The target is a cytidyltransferase-like domain-containing protein from Nocardiaceae.

Target sequence: MSEPKNGLVLGRFQPFHLGHLEYVEAARSHCRRLFVGITNPDPESRVPSGADPKRSLAENNPFTFAERRTMIEESLWDLGWTGRDFAIVPAPILQADRLLHYLPRPAETTVYMTIYDAWGEQKVEFMSKLGYQVEVLWRRDDDSRVASGTQIRTLLTSGDDWRVTSGDDWRALVPGAVARLLGESNFLAS

Starting minibinder sequence: MTQDEYERYLAREIAQELFDSSSSELEGLIEDTREILKDFQSPEAKAELEAYVAKVEAILAKDKQ

Modelled complex:
């Protein structure tokens, strides 16, 4: 009856993983159409820099917006979702003057969030101040996370080429489409 | 790109990464950020990022009880 027209989920998705999938599926069940907002949409961090601190930033953000969009799209297509169910948009939420170019209007949108720590509560406050109705899907302990981007990225960088390594640990942490795409030699244009 | 323009860009990227991270990731990322800040030459970019880091630290300190 009072199902919102637009839902919004937010994340860095570096890469999209099973914890993200659970979040996105739960949000979709509460709205008529889901917007998946990719934060940090202009990631130039793949360009090598000279300093170690700059290289650390690049290692934490290995995937471009387009690569993350493809990972998410194919994962949701595998669920049978279509463009009627979702759209993927840039979400430069710390750049308030650019935000409404990409995101659905606050008055028509519920932002769905998940809380694992006090920092998550600050994100709720931030989005509320932008004018969004915010609905918290769950509050869980931080150690209950199904997967984390840091965990996956660490596994991906532990060898020279993750595509051919015998270690399958990271594949169990991501949707099948993500595992497939990262396993393809031509997906990451490098 | 001037050094000031580059450091403003870098400050925004770092702030977004901190915003997107979990509490368990933030302590390490803050340490890395402080190492990066030692090399900043733009006073405005440095002050902006330092202020954001201080805000994040205050929130983390409250979470610790």
């Amino acid at each position: 009856m009072s199902e919102p027209k637009n839902g919004l989920v937010l994340g860095r998705f570096q890469p999209f993983h099973l914890g993200h999938l659970e979040y996105v599926e739960a949000a979709r069940s509460h709205c008529r159409r889901l917007f998946v907002g990719i934060t940090n949409p202009d990631p130039e961090s793949r360009v090598p820099s000279g300093a170690d601190p700059k290289r650390s930033l690049a290692e934490n953000n290995p995937f471009t917006f387009a690569e993350r969009r493809t990972m998410i799209e194919e994962s949701l297509w595998d669920l049978g979702w279509t463009g009627r169910d979702f759209a993927i948009v840039p979400a430069p939420i710390l750049q308030a003057d650019r935000l409404l170019h990409y995101l659905p209007r606050p008055a028509e949108t519920t932002v769905y969030m998940t809380i694992y720590d006090a920092w998550g509560e600050q994100k709720v406050e931030f989005m509320s101040k932008l004018g969004y109705q915010v609905e918290v899907l769950w509050r869980r302990d931080d150690d209950s996370r199904v997967a984390s981007g840091t965990q996956i990225r660490t596994l991906l960088t532990s060898g020279d080429d993750w595509r051919v390594t015998s270690g399958d640990d990271w594949r169990a942490l991501v949707p099948g489409a993500v595992a497939r795409l990262l396993g393809e030699s031509n997906f990451l244009a490098s | 790109m001037t050094q000031d323009e580059y450091e403003r860009y870098l400050a925004r990227e770092i702030a977004q990464e901190l915003f997107d991270s979990s509490s368990s990731e933030l302590e390490g990322l803050i340490e890395d950020t402080r190492e990066i800040l030692k090399d900043f030459q733009s006073p405005e970019a440095k002050a902006e990022l330092e202020a954001y880091v201080a805000k994040v630290e205050a929130i983390l300190a409250k979470d610790k009880q």

All structures and effects described here rest on computed predictions of the interface, not on measurements.

## Candidate 1: E13->Y

The replacement E13->Y, in the binder's first helix, is predicted to boost binding. The glutamate only grazes the target, whereas the tyrosine rests against target N40 and V47 and makes a backbone hydrogen bond to N40. The ring probably fills underused space while removing a negative charge near target D42. This candidate becomes the reference.

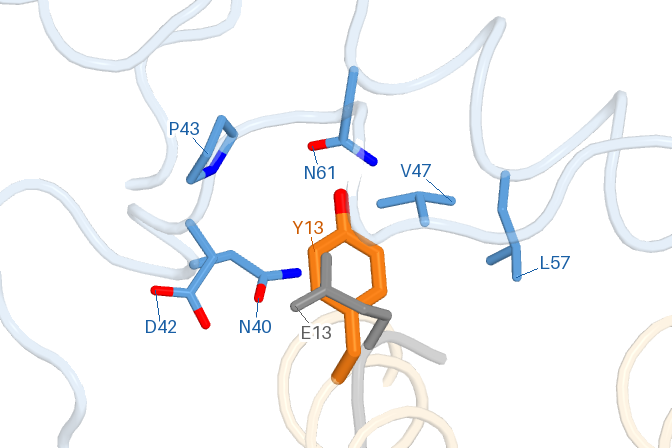
E13->Y near target N40, D42, P43, V47, L57 and N61, with the old side chain gray, the new one orange and target residues blue. The close-ups each come from a single predicted structure, whose polar contacts are dashed; only those that persist from model to model count as bonds in the text.

## Candidate 2: E25->P and I36->A

With E25->P and I36->A in the second helix, the design is expected to be a weaker binder. Proline loses the glutamate's hydrogen bond to target T150, and alanine still touches target K54 but no longer reaches L57. Either loss could be responsible, and the reference stays.

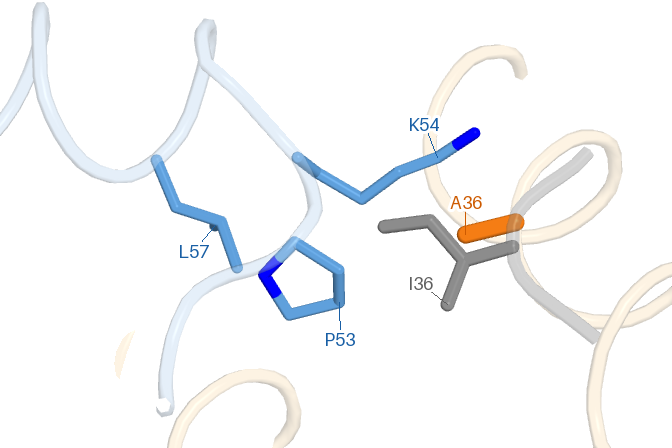
I36->A beside target P53, K54 and L57.

## Candidate 3: I14->L and E17->Q

Together, I14->L and E17->Q in the first helix leave predicted binding about the same. Leucine meets target L57 just as isoleucine does. Glutamine trades a salt bridge with target R12 for a hydrogen bond and keeps the bond to N61, suggesting that position 17 may not need a charge. Neither replacement is kept.

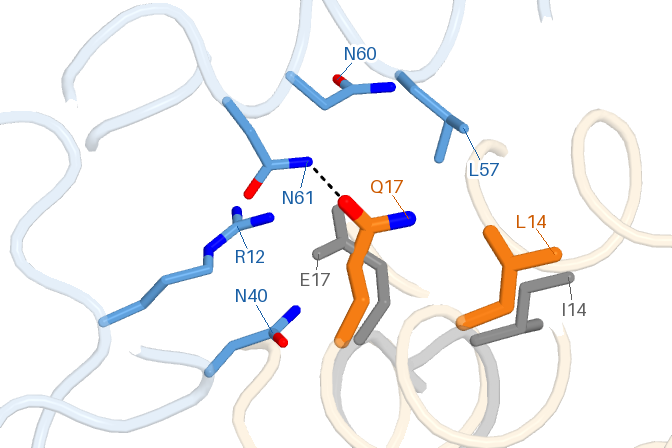
E17->Q and I14->L with target R12, N40, L57, N60 and N61.

## Candidate 4: Q16->L

Q16->L, in the first helix, is predicted to diminish binding. The glutamine lies against target N40 and hydrogen-bonds to the backbone of L94, which a leucine side chain cannot do. That bond may matter, although the candidate's placement is too uncertain to read new contacts from it. Q16 stays.

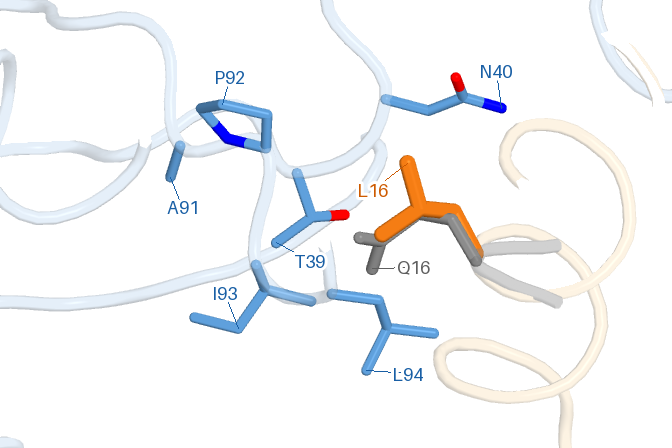
Q16->L among target T39, N40, A91, P92, I93 and L94.

## Candidate 5: D20->S

In the loop after the first helix, D20->S makes little difference to predicted binding. Serine preserves both the contact with target R12 and the hydrogen bond to T39, so a small, uncharged polar group appears sufficient here. The reference is unchanged.

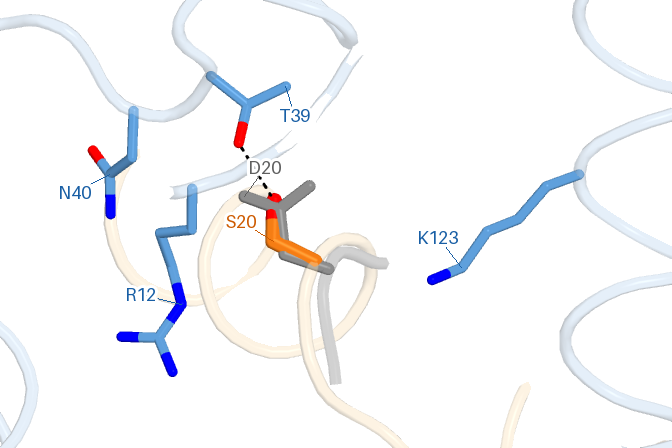
D20->S with target R12, T39, N40 and K123.

## Candidate 6: S22->A

S22->A, in the same loop, is predicted to destabilize the complex severely. The serine makes only glancing contact with target D117, D142 and R145, and the alanine variant has no reliable binding geometry. The contacts do not explain so large an effect, though the hydroxyl might help shape the turn into the second helix. S22 is retained.

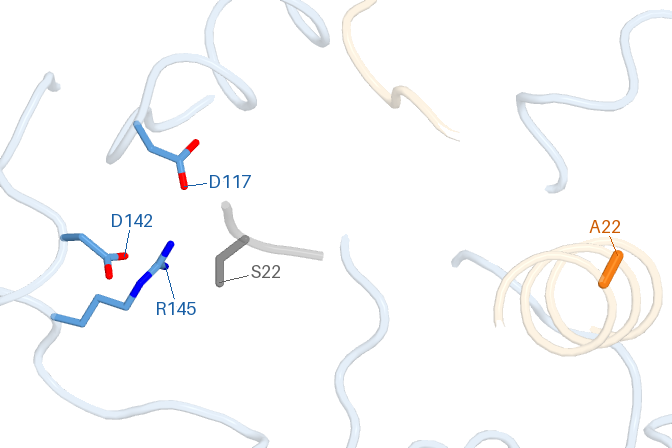
S22->A, laid onto the earlier design's pose, near target D117, D142 and R145.

## Candidate 7: D63->H

D63->H, near the end of the third helix, has essentially no effect on predicted binding. Both side chains lean on target A118, a contact that seems indifferent to the charge. The replacement is not adopted.

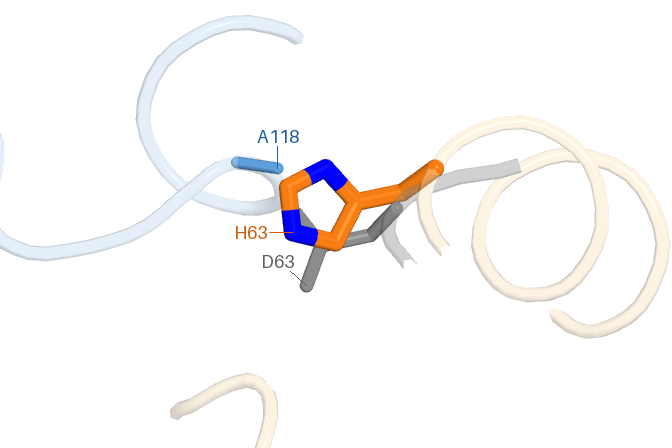
D63->H next to target A118.

## Candidate 8: R12->L and F19->W

Carrying R12->L and F19->W in its first helix, this candidate is expected to be a stronger binder. The binder's arginine has no persistent partner, while leucine settles against target Q95. Tryptophan keeps the phenylalanine's contacts with target I93, K123 and F126, though not L94, and its backbone hydrogen bonds to W119 and K123. The new leucine contact or the broader ring could account for the gain. Both enter the reference.

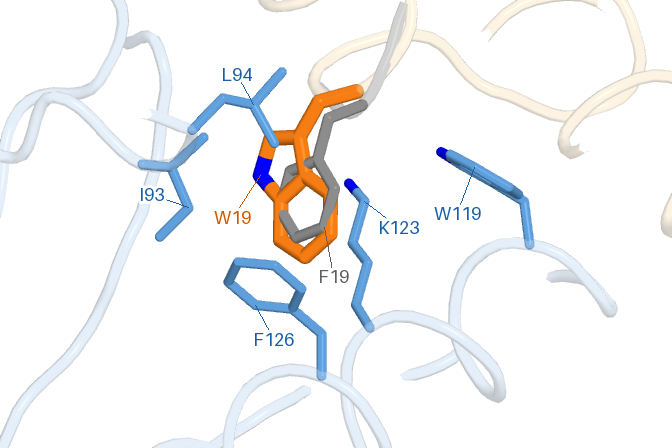
F19->W among target I93, L94, W119, K123 and F126.

## Candidate 9: E17->L

With E17->L alone, the design is predicted to bind better. The glutamate's salt bridge with target R12 and hydrogen bonds to N60 and N61 give way to leucine packing against R12, L57 and N60. Nearby, binder Y9 picks up target R46 and V47. Burying a carboxylate means stripping away its water, so a nonpolar fit may be worth more here than those polar bonds. L17 is carried forward.

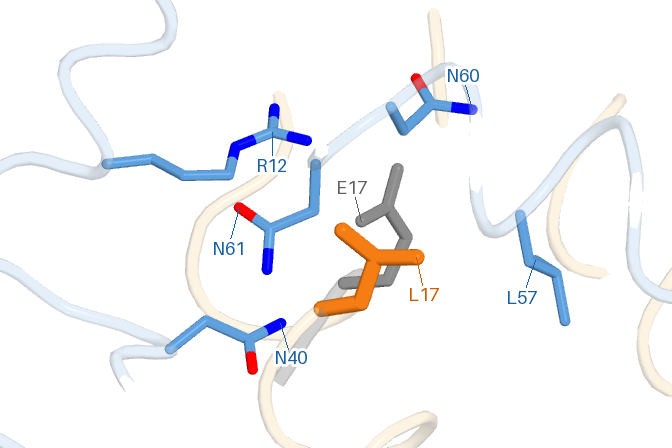
E17->L with target R12, N40, L57, N60 and N61.

## Candidate 10: D20->Y, L26->Y and I36->A

The combination of D20->Y, L26->Y and I36->A is predicted to bind far worse. Y20 reaches target L10, G11 and K123 but gives up the salt bridge with R12 and the hydrogen bond to T39. In the second helix, Y26 adds a hydrogen bond to target W119, while A36 loses P53 and L57. The new contacts evidently fail to compensate, but no single replacement can be blamed. All three are dropped.

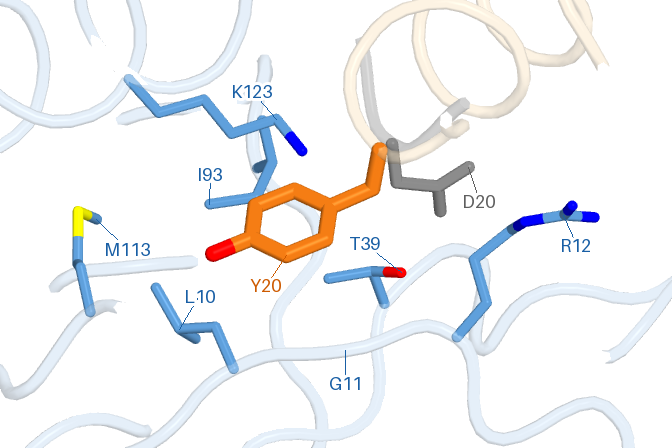
D20->Y amid target L10, G11, R12, T39, I93, M113 and K123.

## Candidate 11: L18->V, E25->S and I36->L

L18->V, E25->S and I36->L jointly are predicted to diminish binding. At the end of the first helix, valine loses the backbone hydrogen bond to target W119. Serine forfeits salt bridges with target R12 and R153 and the hydrogen bond to T150. L36 shifts from target K54 and L57 toward A51. Any of these changes could contribute, and the reference stands.

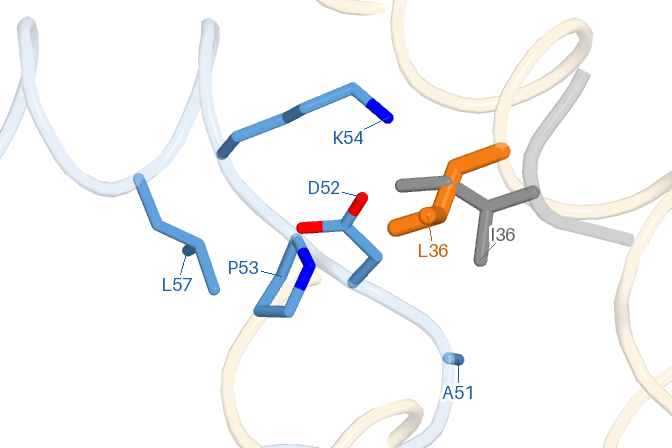
I36->L beside target A51, D52, P53, K54 and L57.

## Candidate 12: I59->V

I59->V, in the third helix, leaves the predicted stability of the complex about where it is. Valine maintains the contacts with target W119 and Q122 and also touches A118, so isoleucine's extra carbon appears dispensable. The reference keeps I59.

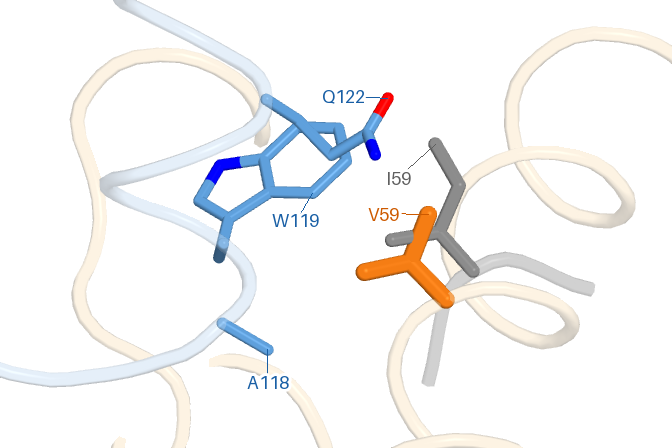
I59->V against target A118, W119 and Q122.

## Candidate 13: E25->Y and I59->M

Pairing E25->Y with I59->M is predicted to destabilize the complex. Tyrosine rests on target T150 but loses the hydrogen bond to it and the salt bridges with R12 and R153. Methionine keeps the isoleucine's partners, which makes position 25 the likelier cause, without proving it. Both are set aside.

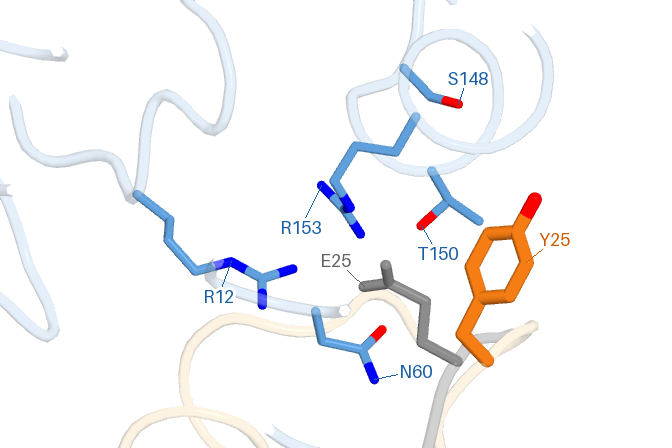
E25->Y near target R12, N60, S148, T150 and R153.

## Candidate 14: D20->L

D20->L yields what is expected to be a much weaker binder. Leucine touches target R12, T39 and N40 but forms neither the salt bridge with R12 nor the hydrogen bond to T39. Since serine is tolerated in an earlier reference, small size and the bond to T39 probably matter more than charge. D20 remains.

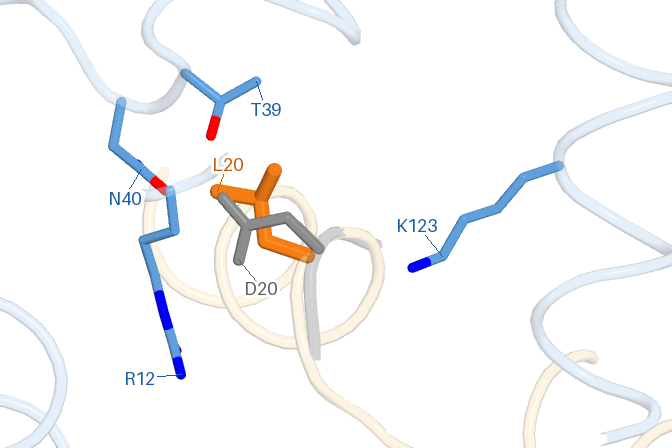
D20->L with target R12, T39, N40 and K123.

## Candidate 15: L17->E and W19->I

With L17->E and W19->I, the design is predicted to bind much worse. Glutamate regains its salt bridge with target R12 but loses the packing on L57, undoing the favorable replacement of candidate 9. Isoleucine still meets target I93 and F126 but loses K123. The smaller side chain may add to the penalty, though its share is not isolated. The reference holds.

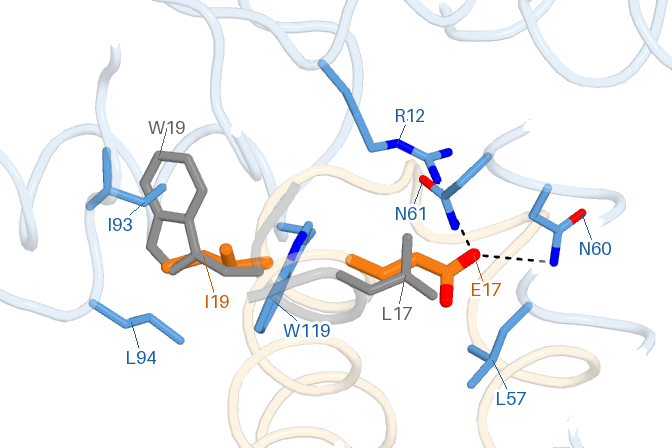
W19->I and L17->E with target R12, L57, N60, N61, I93, L94 and W119.

## Candidate 16: Q16->E, K55->F and I59->V

Q16->E, K55->F and I59->V together are predicted to stabilize the complex. Glutamate, like glutamine, hydrogen-bonds to the backbone of target I93 and L94. It adds a bond to Q95 and packing on P92 and I93, despite lying near the like-charged D42. In the third helix, phenylalanine covers target W119 and Q122, where lysine has no lasting contact, and valine keeps the isoleucine's partners. Because I59->V alone is neutral, the gain probably comes from position 16, position 55 or both. All three join the reference.

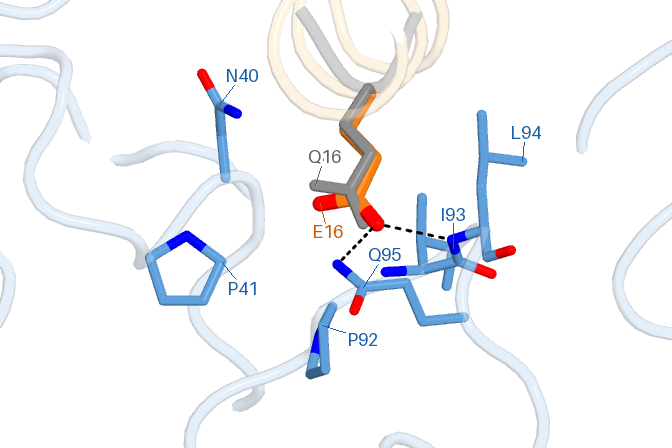
Q16->E among target N40, P41, P92, I93, L94 and Q95.

## Candidate 17: A15->W

A15->W, in the first helix, is predicted to diminish binding sharply. Tryptophan packs against target L94, which alanine only brushes, but neighboring binder E16 loses its hydrogen bond to the backbone of target I93. The bulky ring may crowd this close-fitting stretch. A15 is kept.

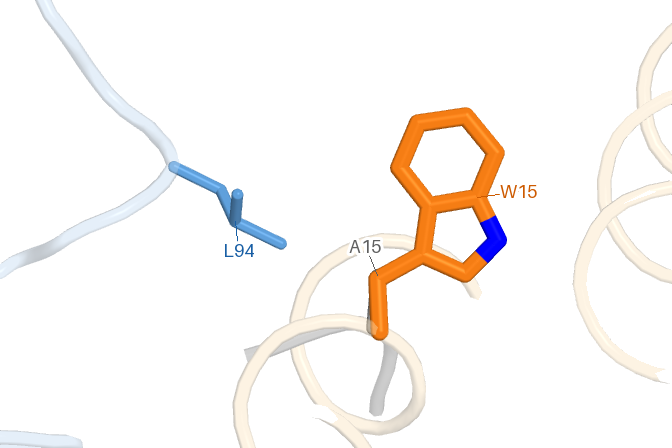
A15->W next to target L94.

## Candidate 18: V59->P

With V59->P, the candidate is expected to be a weaker binder. Proline still touches target W119 and Q122 and adds A118, so lost contacts are not the explanation. Lacking a backbone amide hydrogen, it probably disturbs the third helix. V59 stays.

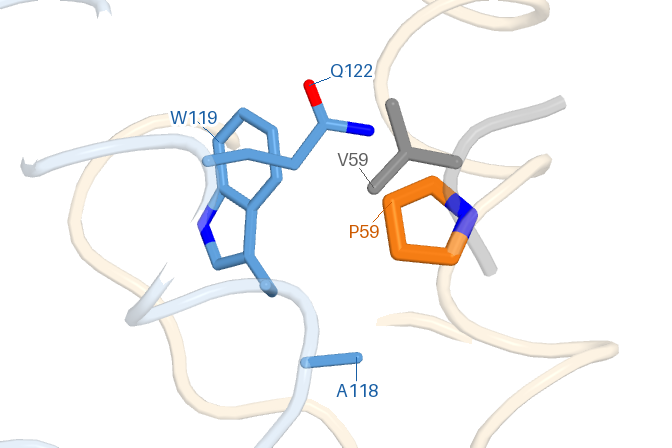
V59->P against target A118, W119 and Q122.

## What the predictions favor

The best design overall is candidate 16, which is predicted to bind far better than the start. It carries R12->L, E13->Y, Q16->E, E17->L, F19->W, K55->F and I59->V.

Final sequence: MTQDEYERYLALYIAELLWDSSSSELEGLIEDTREILKDFQSPEAKAELEAYVAFVEAVLAKDKQ

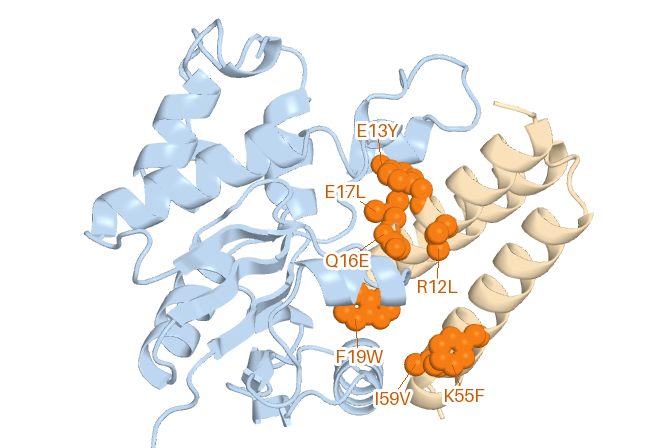
The final complex, with the target pale blue, the binder pale orange and side chains that differ from the start as orange spheres.

The binder's first helix and the following loop carry much of the modelled interface. The predictions favor tyrosine at position 13, near target N40 and N61, and leucine at 17, against target R12 and N60. These are the two gains traced to single replacements. Position 16 suits a hydrogen-bonding side chain facing the backbone of target I93 and L94, and position 20 a small polar one that bonds to target T39.

Support from combined replacements is less direct. It points to leucine at 12 beside target Q95, a large aromatic at 19 against target I93, K123 and F126, and phenylalanine at 55 over target W119 and Q122, with valine or isoleucine at 59. It also argues for keeping glutamate at 25, by target R12, T150 and R153, and isoleucine at 36, against target P53, K54 and L57.

The predictions disfavor tryptophan at 15, leucine at 16, bulky nonpolar side chains at 20, alanine in place of S22 and proline at 59. Added packing appears to help where there is room for it, provided the key hydrogen bonds and the binder's own shape survive.